# Tuning a minibinder against streptomycin adenylyltransferase

The starting design is a 63-residue minibinder of strands and helices, set against streptomycin adenylyltransferase from Eubacteriales. All structures and binding effects described here come from computer prediction, not from experiment.

Target sequence: MRTYDAIEKVSQVIIKDGICEAILVKGSIGRGDDDEFSDVDMYIVVTNENRESFLERRLEYLGNYLPLIYAEQVNFVAEQIVAIYNNGLHFDLYTVTADTMPHTDKAKIIYDPSGKFADYAAELKTVTKEELADCFNDSLYNFVEADGAYRRMNYPWASRIMDNSIAESAKLLRYLYDKDYAYLGLKKINEVIPEEQFIWLTEASANLNKEGFSKANGYIIKILEFVIGNMEDDVKCLFNLKFFEWMKVNLNTTLFT

Starting binder: QPYSVAGYEFEDYDELEAFLAHRPDRAARRLLRRLERARAEGNEVELEYLMEEMYKYLRYWLF

Backbone model:
């Protein structure tokens, strides 16, 4: 598999140079749910002493697998090269220190001779009831804004607005079945929710266009009704159900769904 | 340390909050509220998750 070939080639040259303390891989490979389409999210743990030298050589190290067709320097979560190889593989190369390594997900340890990450454990975060309520309530507002855009014949904008409601609906659905990973939303959601609910998401997405807009809204409403019927009482009490019932019958784009 | 992604640069969380506050979309408003709360509470775990979510927002969800 191209992912593991790239991991091996890139990690071995970095290890041979003796410039890193450890190498970890996160994302689907770190979680063990990877496939042939997965990206590589590789974290190179360096000392402060070696950090600048490593940063200068990142493109050289990445080039030990295949030629790059794209590379972008990012510094947000950590210093990062966003790379794409000429075979289409997306490779994120992060540079961290032991103190700055994020623990937001499971990781696979590729190299850790000192055992600095022997006790590595993901600090899982379950979405709060307030976050779930925000997803539900803000998605209702999207119907109102999208209705206005649609009635002004700005169909691309209306669809863009409701695409956000699909993402929010996906997070709500995922919470019901995959609570600890609800924050991942649509990512691999077809593998964690029942086929019937996945079909509702698929139909909503397929119909976000001029001709299908009401049908798409109907599927999103169906998802929200399912969420209401299956959500914990202390979360459901934060849902603006009065607004939900109002928007179902008061908007041109929802009235006959 | 300055944050940089997708052509945006922020000196600190205050600049990132200001950017989110001027966005018209509700996703930015939710991120802003979570960021403000996490900073006020010193919630390091939430801050780590927020950085990843804001990265995705800045890279994939703008407009």
């Amino acid at each position: 598999m191209r992912t593991y070939d790239a991991i091996e080639k890139v990690s071995q040259v970095i290890i041979k140079d003796g410039i890193c303390e450890a190498i970890l891989v996160k994302g689907s490979i770190g979680r063990g749910d990877d496939d042939e389409f997965s990206d590589v999210d590789m974290y190179i743990v360096v000392t402060n002493e070696n950090r600048e030298s490593f940063l200068e050589r990142r493109l050289e190290y990445l080039g030990n697998y295949l030629p790059l067709i794209y590379a972008e320097q990012v510094n947000f979560v950590a210093e990062q090269i966003v790379a794409i190889y000429n075979n289409g593989l997306h490779f994120d190369l992060y540079t961290v220190t032991a103190d700055t390594m994020p623990h937001t997900d499971k990781a696979k340890i590729i190299y850790d001779p000192s055992g600095k990450f022997a006790d590595y454990a993901a600090e899982l975060k379950t979405v709060t009831k307030e976050e779930l309520a925000d997803c539900f309530n803000d998605s209702l507002y999207n119907f109102v804004e999208a209705d206005g855009a649609y009635r002004r014949m700005n169909y691309p904008w209306a669809s863009r607005i409701m695409d956000n409601s699909i993402a929010e609906s996906a997070k709500l659905l995922r919470y019901l079945y995959d609570k600890d990973y609800a924050y991942l939303g649509l990512k691999k959601i077809n593998e964690v929710i029942p086929e019937e609910q996945f079909i509702w998401l698929t139909e909503a997405s397929a119909n976000l266009n001029k001709e299908g807009f009401s049908k798409a809204n109907g599927y999103i409403i169906k998802i929200l009704e399912f969420v209401i019927g299956n959500m914990e009482d202390d979360v459901k009490c934060l849902f603006n159900l009065k607004f939900f019932e109002w928007m179902k019958v008061n908007l041109n784009t929802t009235l006959f769904t | 340390q300055p944050y940089s992604v997708a052509g945006y640069e922020f000196e600190d969380y205050d600049e990132l909050e200001a950017f989110l506050a001027h966005r018209p979309d509700r996703a930015a408003r939710r991120l802003l509220r979570r960021l403000e709360r996490a900073r006020a509470e010193g919630n390091e775990v939430e801050l780590e998750y927020l950085m990843e979510e804001m990265y995705k927002y800045l890279r994939y969800w703008l407009f």

The binder's first strand pairs with the target backbone, linking binder S4 to target N75. Next door, target F76 nestles among binder Y3, V5, L16, M51, M54, Y55 and L58. The second helix presents R26, R30, R33 and R34 to an acidic target patch formed by E131, D134, D138 and E168. The third helix reaches the target loops around T104 and K125. This design is our first lead.

## 1. Position 46

If we introduce E to R at position 46, the prediction is looser binding. In the third helix, binder E46 forms a salt bridge with target K125 but lies near the like charge of target E131. Arginine pairs with E131 instead, while binder R34 loses its own bridge to that residue and binder Y49 loses contact with target L124. The new ion pair may simply displace an existing one. The start remains the current lead.

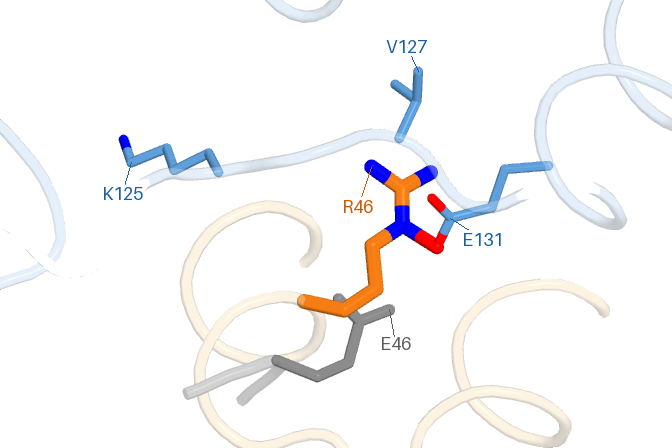
E to R at position 46, with the old side chain gray, the new one orange, and target K125, V127 and E131 blue. These views use one predicted model apiece and draw its polar contacts as dashes; the text follows the consensus of the predictions, so the two can differ.

## 2. Position 63

With F to M at position 63, the binder appears in the model to hold the target just as tightly. The terminal phenylalanine only grazes target R160, and methionine only grazes target N164, so neither seems to contribute much. The mutation is not kept.

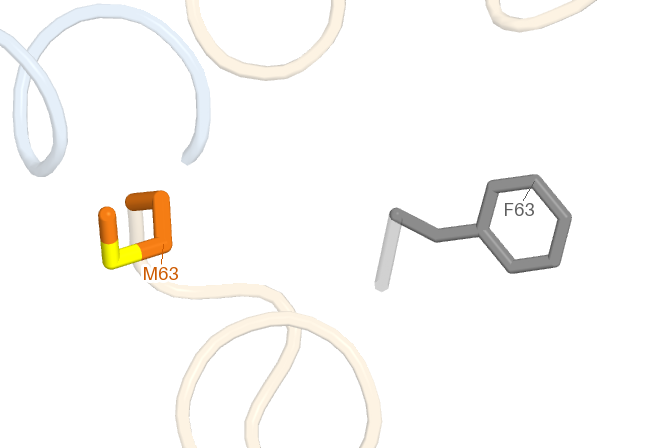
F to M at position 63, with the old binder laid onto the new pose.

## 3. Positions 30 and 33

In silico, R to Y at position 30 with R to N at position 33 lowers affinity relative to the current lead. Binder R30 forms salt bridges with target D138 and E168, and R33 with target D134 and D138. Tyrosine merely rests against D134, and asparagine finds no lasting partner. Removing two positive charges from an acidic surface probably explains the decline. Both arginines stay.

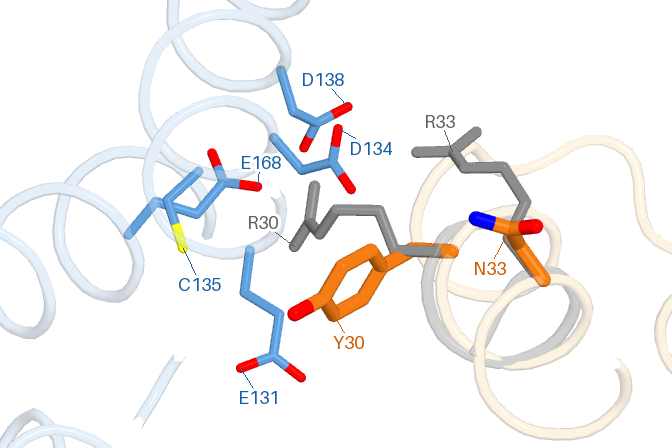
R to Y at position 30 and R to N at position 33, with target E131, D134, C135, D138 and E168.

## 4. Positions 49 and 58

Versus the current lead, the design with Y to H at position 49 and L to I at position 58 is predicted to be the stronger binder. Histidine keeps tyrosine's packing against target T104, L124 and K125 and its hydrogen bond to the E123 backbone. It gives up contact with target Y183 and bonds to the T104 and K125 backbones.

Isoleucine, like leucine, lies against target F76, which binder F10 now also reaches. A better fit around that ring might help, but the two mutations cannot be judged separately. Both are carried forward.

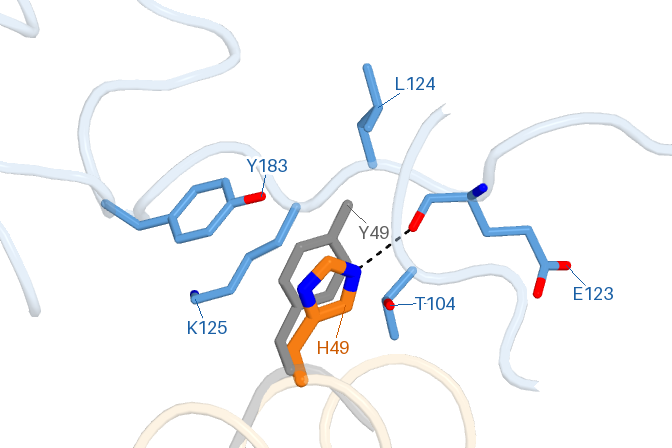
Y to H at position 49, with target T104, E123, L124, K125 and Y183.

## 5. Position 4

If we introduce S to N at position 4, we see tighter predicted binding. Asparagine preserves serine's hydrogen bonds with the backbone of target N75. It adds bonds to both the backbone and side chain of target Q73, and sits against V74 and N75. Its longer amide side chain apparently secures more of the target strand, outweighing a lost contact between binder Y55 and target V74. This becomes the current lead.

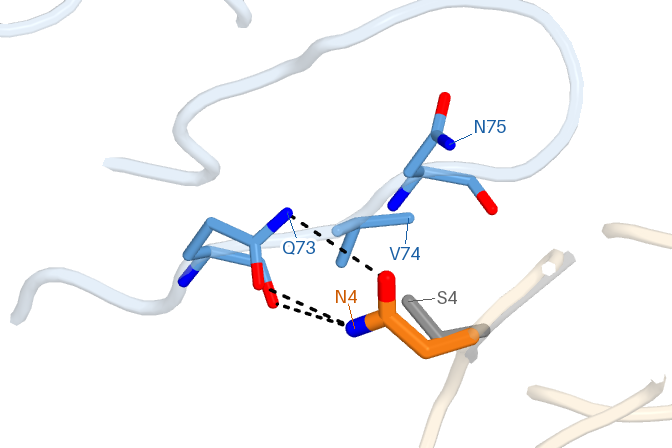
S to N at position 4, with target Q73, V74 and N75.

## 6. Positions 2 and 36

With P to E at position 2 and E to A at position 36, modelled binding appears about as tight as before. Binder position 2 bonds to target N75 through its backbone, which either residue can supply, and position 36 has no stable target contact in either form. Binder Y55 and F63 gain packing against target V74 and R160, respectively, without evident benefit. Neither mutation is kept.

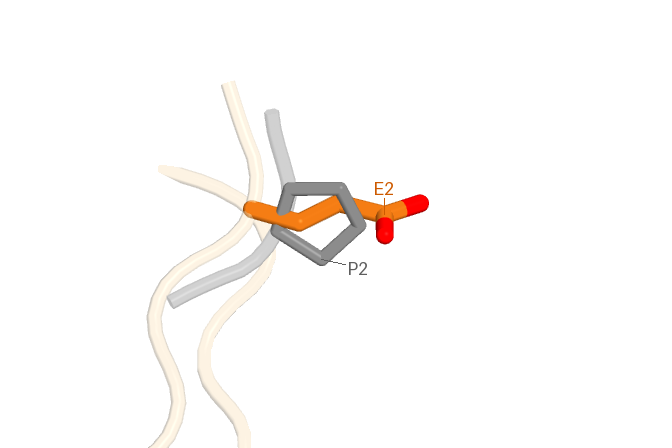
P to E at position 2 of the binder.

## 7. Positions 4, 26 and 60

For N to T at position 4, R to M at position 26 and Y to F at position 60, computed affinity declines relative to the current lead. Threonine retains the bonds to target N75 but not those to Q73. Methionine lies against target D138 and Y141 as arginine does, yet cannot form the salt bridge to D138. Position 60 loses only a glancing contact with target H90. The missing polar interactions are plausible causes, and the lead is unchanged.

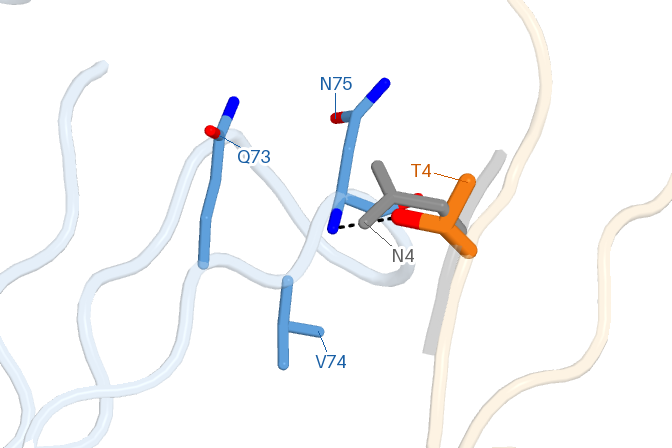
N to T at position 4, with target Q73, V74 and N75.

## 8. Positions 3, 51 and 62

Versus the current lead, the design with Y to G at position 3, M to E at position 51 and L to S at position 62 is expected to be a far weaker binder. In the lead, binder Y3 and M51 help enclose target F76, while L62 skims target R160. The new design cannot be placed reliably, so its contacts are unknown. Removing an aromatic side chain and adding a charge may spoil the pocket for F76. We keep the lead.

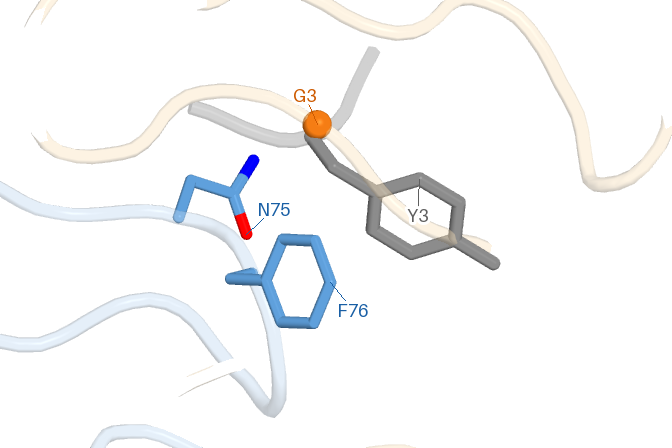
Y to G at position 3, with target N75 and F76.

## 9. Positions 26, 49 and 51

If we introduce R to M at position 26, H to Y at position 49 and M to E at position 51, we see much looser predicted binding. Binder M26 touches target Y141 but loses D138. Y49 recovers target Y183 and a bond to the K125 backbone. E51 only brushes target F76 and V77, and neighbouring binder E52 loses its salt bridge with target K26. Lost ion pairs and a carboxylate beside a hydrophobic ring could each be costly. Nothing is carried forward.

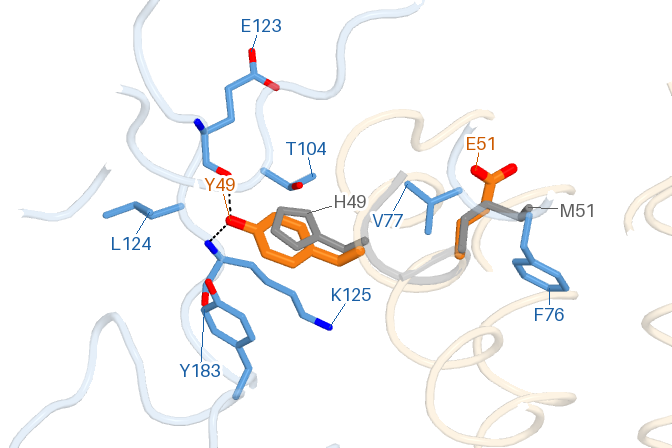
H to Y at position 49 and M to E at position 51, with target F76, V77, T104, E123, L124, K125 and Y183.

## 10. Positions 14, 48 and 63

With D to E at position 14, E to A at position 48 and F to M at position 63, the binder is predicted to hold the target more tightly. Binder E48 sits near the like charge of target E123, whereas alanine is uncharged and lightly touches target T104. Position 14 makes no persistent contact either way. M63 just reaches target R160, and this mutation alone makes little difference in design 2. Relief of repulsion is therefore a reasonable explanation, though no design isolates it. All three mutations enter the current lead.

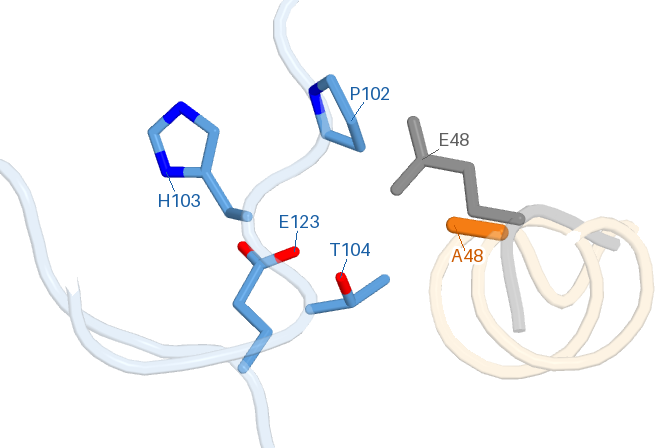
E to A at position 48, with target P102, H103, T104 and E123.

## 11. Positions 51 and 63

In silico, M to R at position 51 with M to L at position 63 reduces affinity relative to the current lead. Arginine maintains packing against target F76, bonds to its backbone and reaches V77. Leucine meets target R160 more fully than methionine does. These added contacts do not explain the decline, although partly burying a charge beside F76 may carry a cost. Both methionines stay.

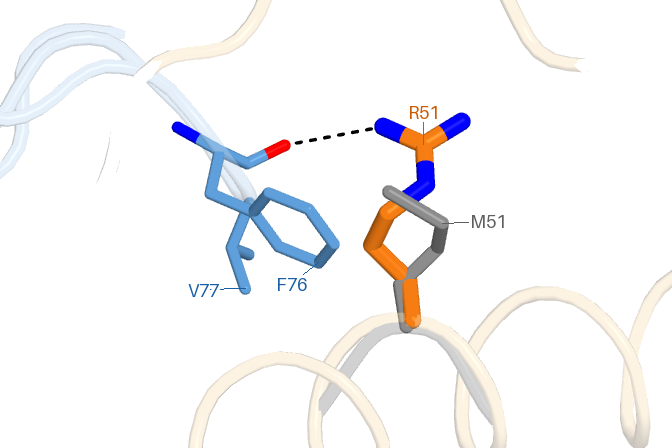
M to R at position 51, with target F76 and V77.

## 12. Position 55

Versus the current lead, the design with Y to T at position 55 is predicted to be much the weaker binder. From the third helix, Y55 covers target V74 and F76 and hydrogen bonds to Q80. Threonine keeps only the F76 contact, and binder N4 also loses its bond to the side chain of target Q73. This single mutation suggests that the site needs tyrosine's reach, with a broad ring and a polar tip. Y55 stays.

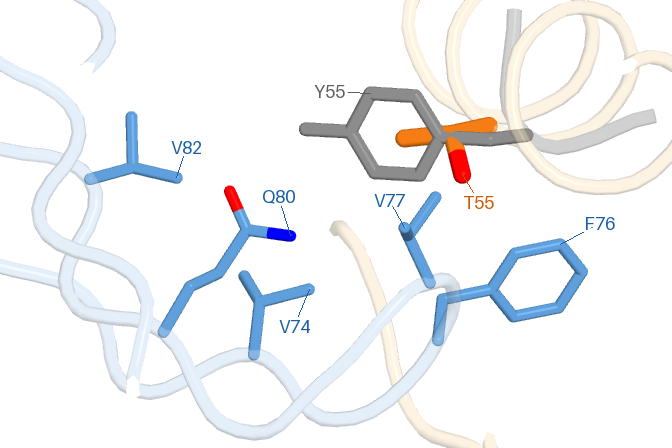
Y to T at position 55, with target V74, F76, V77, Q80 and V82.

## 13. Positions 3, 30 and 59

If we introduce Y to S at position 3, R to I at position 30 and R to E at position 59, predicted binding is far looser. In the lead, binder Y3 lies against target F76, R30 pairs with target D138 and E168, and R59 pairs with target E72 while resting on V82. No trustworthy arrangement emerges for the new complex. We can only infer that lost aromatic packing and lost attraction, perhaps with repulsion from E72, undermine it. The lead stands.

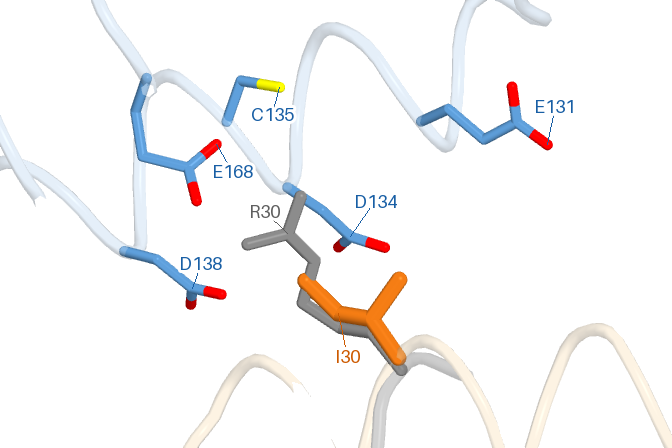
R to I at position 30, laid onto the earlier design's pose, with target E131, D134, C135, D138 and E168.

## 14. Positions 4 and 45

With N to V at position 4 and V to Y at position 45, the modelled binder appears to bind far less tightly. Binder V4 keeps only the backbone pairing with target N75, and binder V5 loses contact with target V74. Y45 retains packing against target E123 and adds a hydrogen bond to it. Loss of the asparagine network would fit designs 5 and 7, although the bulky tyrosine may also contribute. Neither mutation is kept.

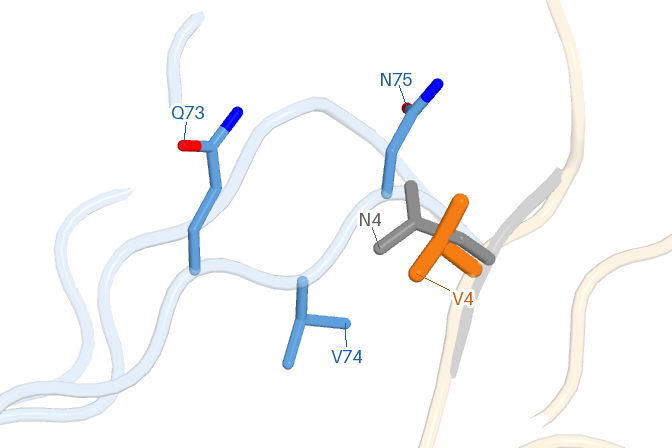
N to V at position 4, with target Q73, V74 and N75.

## 15. Position 33

In silico, R to K at position 33 leaves affinity on par with the current lead. Arginine's salt bridge to target D134 gives way to a faint contact from lysine. Positive charge near the acidic patch may matter more here than that particular bridge. The lead retains R33.

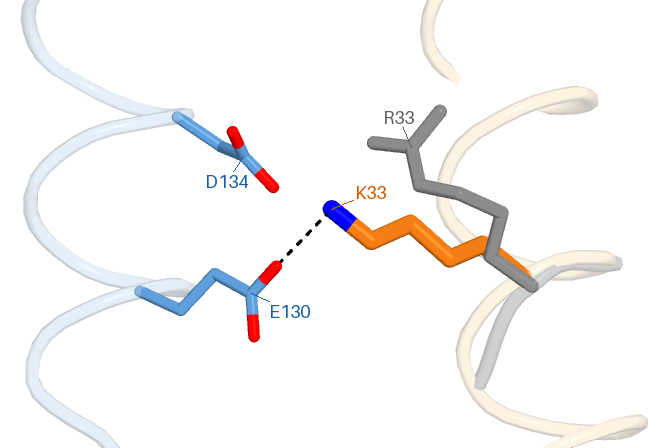
R to K at position 33, with target E130 and D134.

## What the target wants from a binder

Design 10 is the best overall, with a confidently modelled interface and far better predicted binding than the start. It carries S to N at position 4, D to E at 14, E to A at 48, Y to H at 49, L to I at 58 and F to M at 63.

Final binder: QPYNVAGYEFEDYEELEAFLAHRPDRAARRLLRRLERARAEGNEVELAHLMEEMYKYIRYWLM

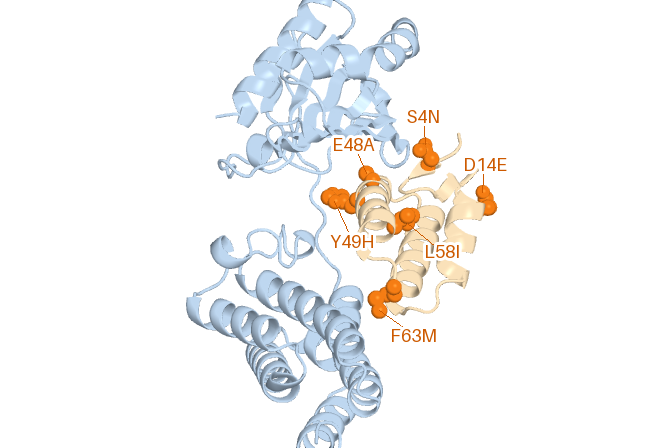
The final complex, with the target pale blue, the binder pale orange and side chains that differ from the start as orange spheres.

The predictions favor a hydrophobic pocket around target F76, built from binder Y3, V5, F10, L16, M51, M54, Y55 and I58. Single mutations give the clearest support to tyrosine at position 55, which also reaches target Q80, and asparagine at position 4, which bonds along the target strand from Q73 to N75.

They also favor positive side chains facing the target's acids: binder positions 26, 30, 33 and 34 at the helical patch, and 59 beside target E72. Near the target loops, histidine at binder position 49 and a small neutral residue at 48 look suitable, though both are tested only in combination. The changes to avoid, on the same computed evidence, are charge of either sign at position 51, small side chains at 3 or 55, loss of the amide at 4, removal of the positive charges, and an arginine at 46 that may compete for an already paired acid.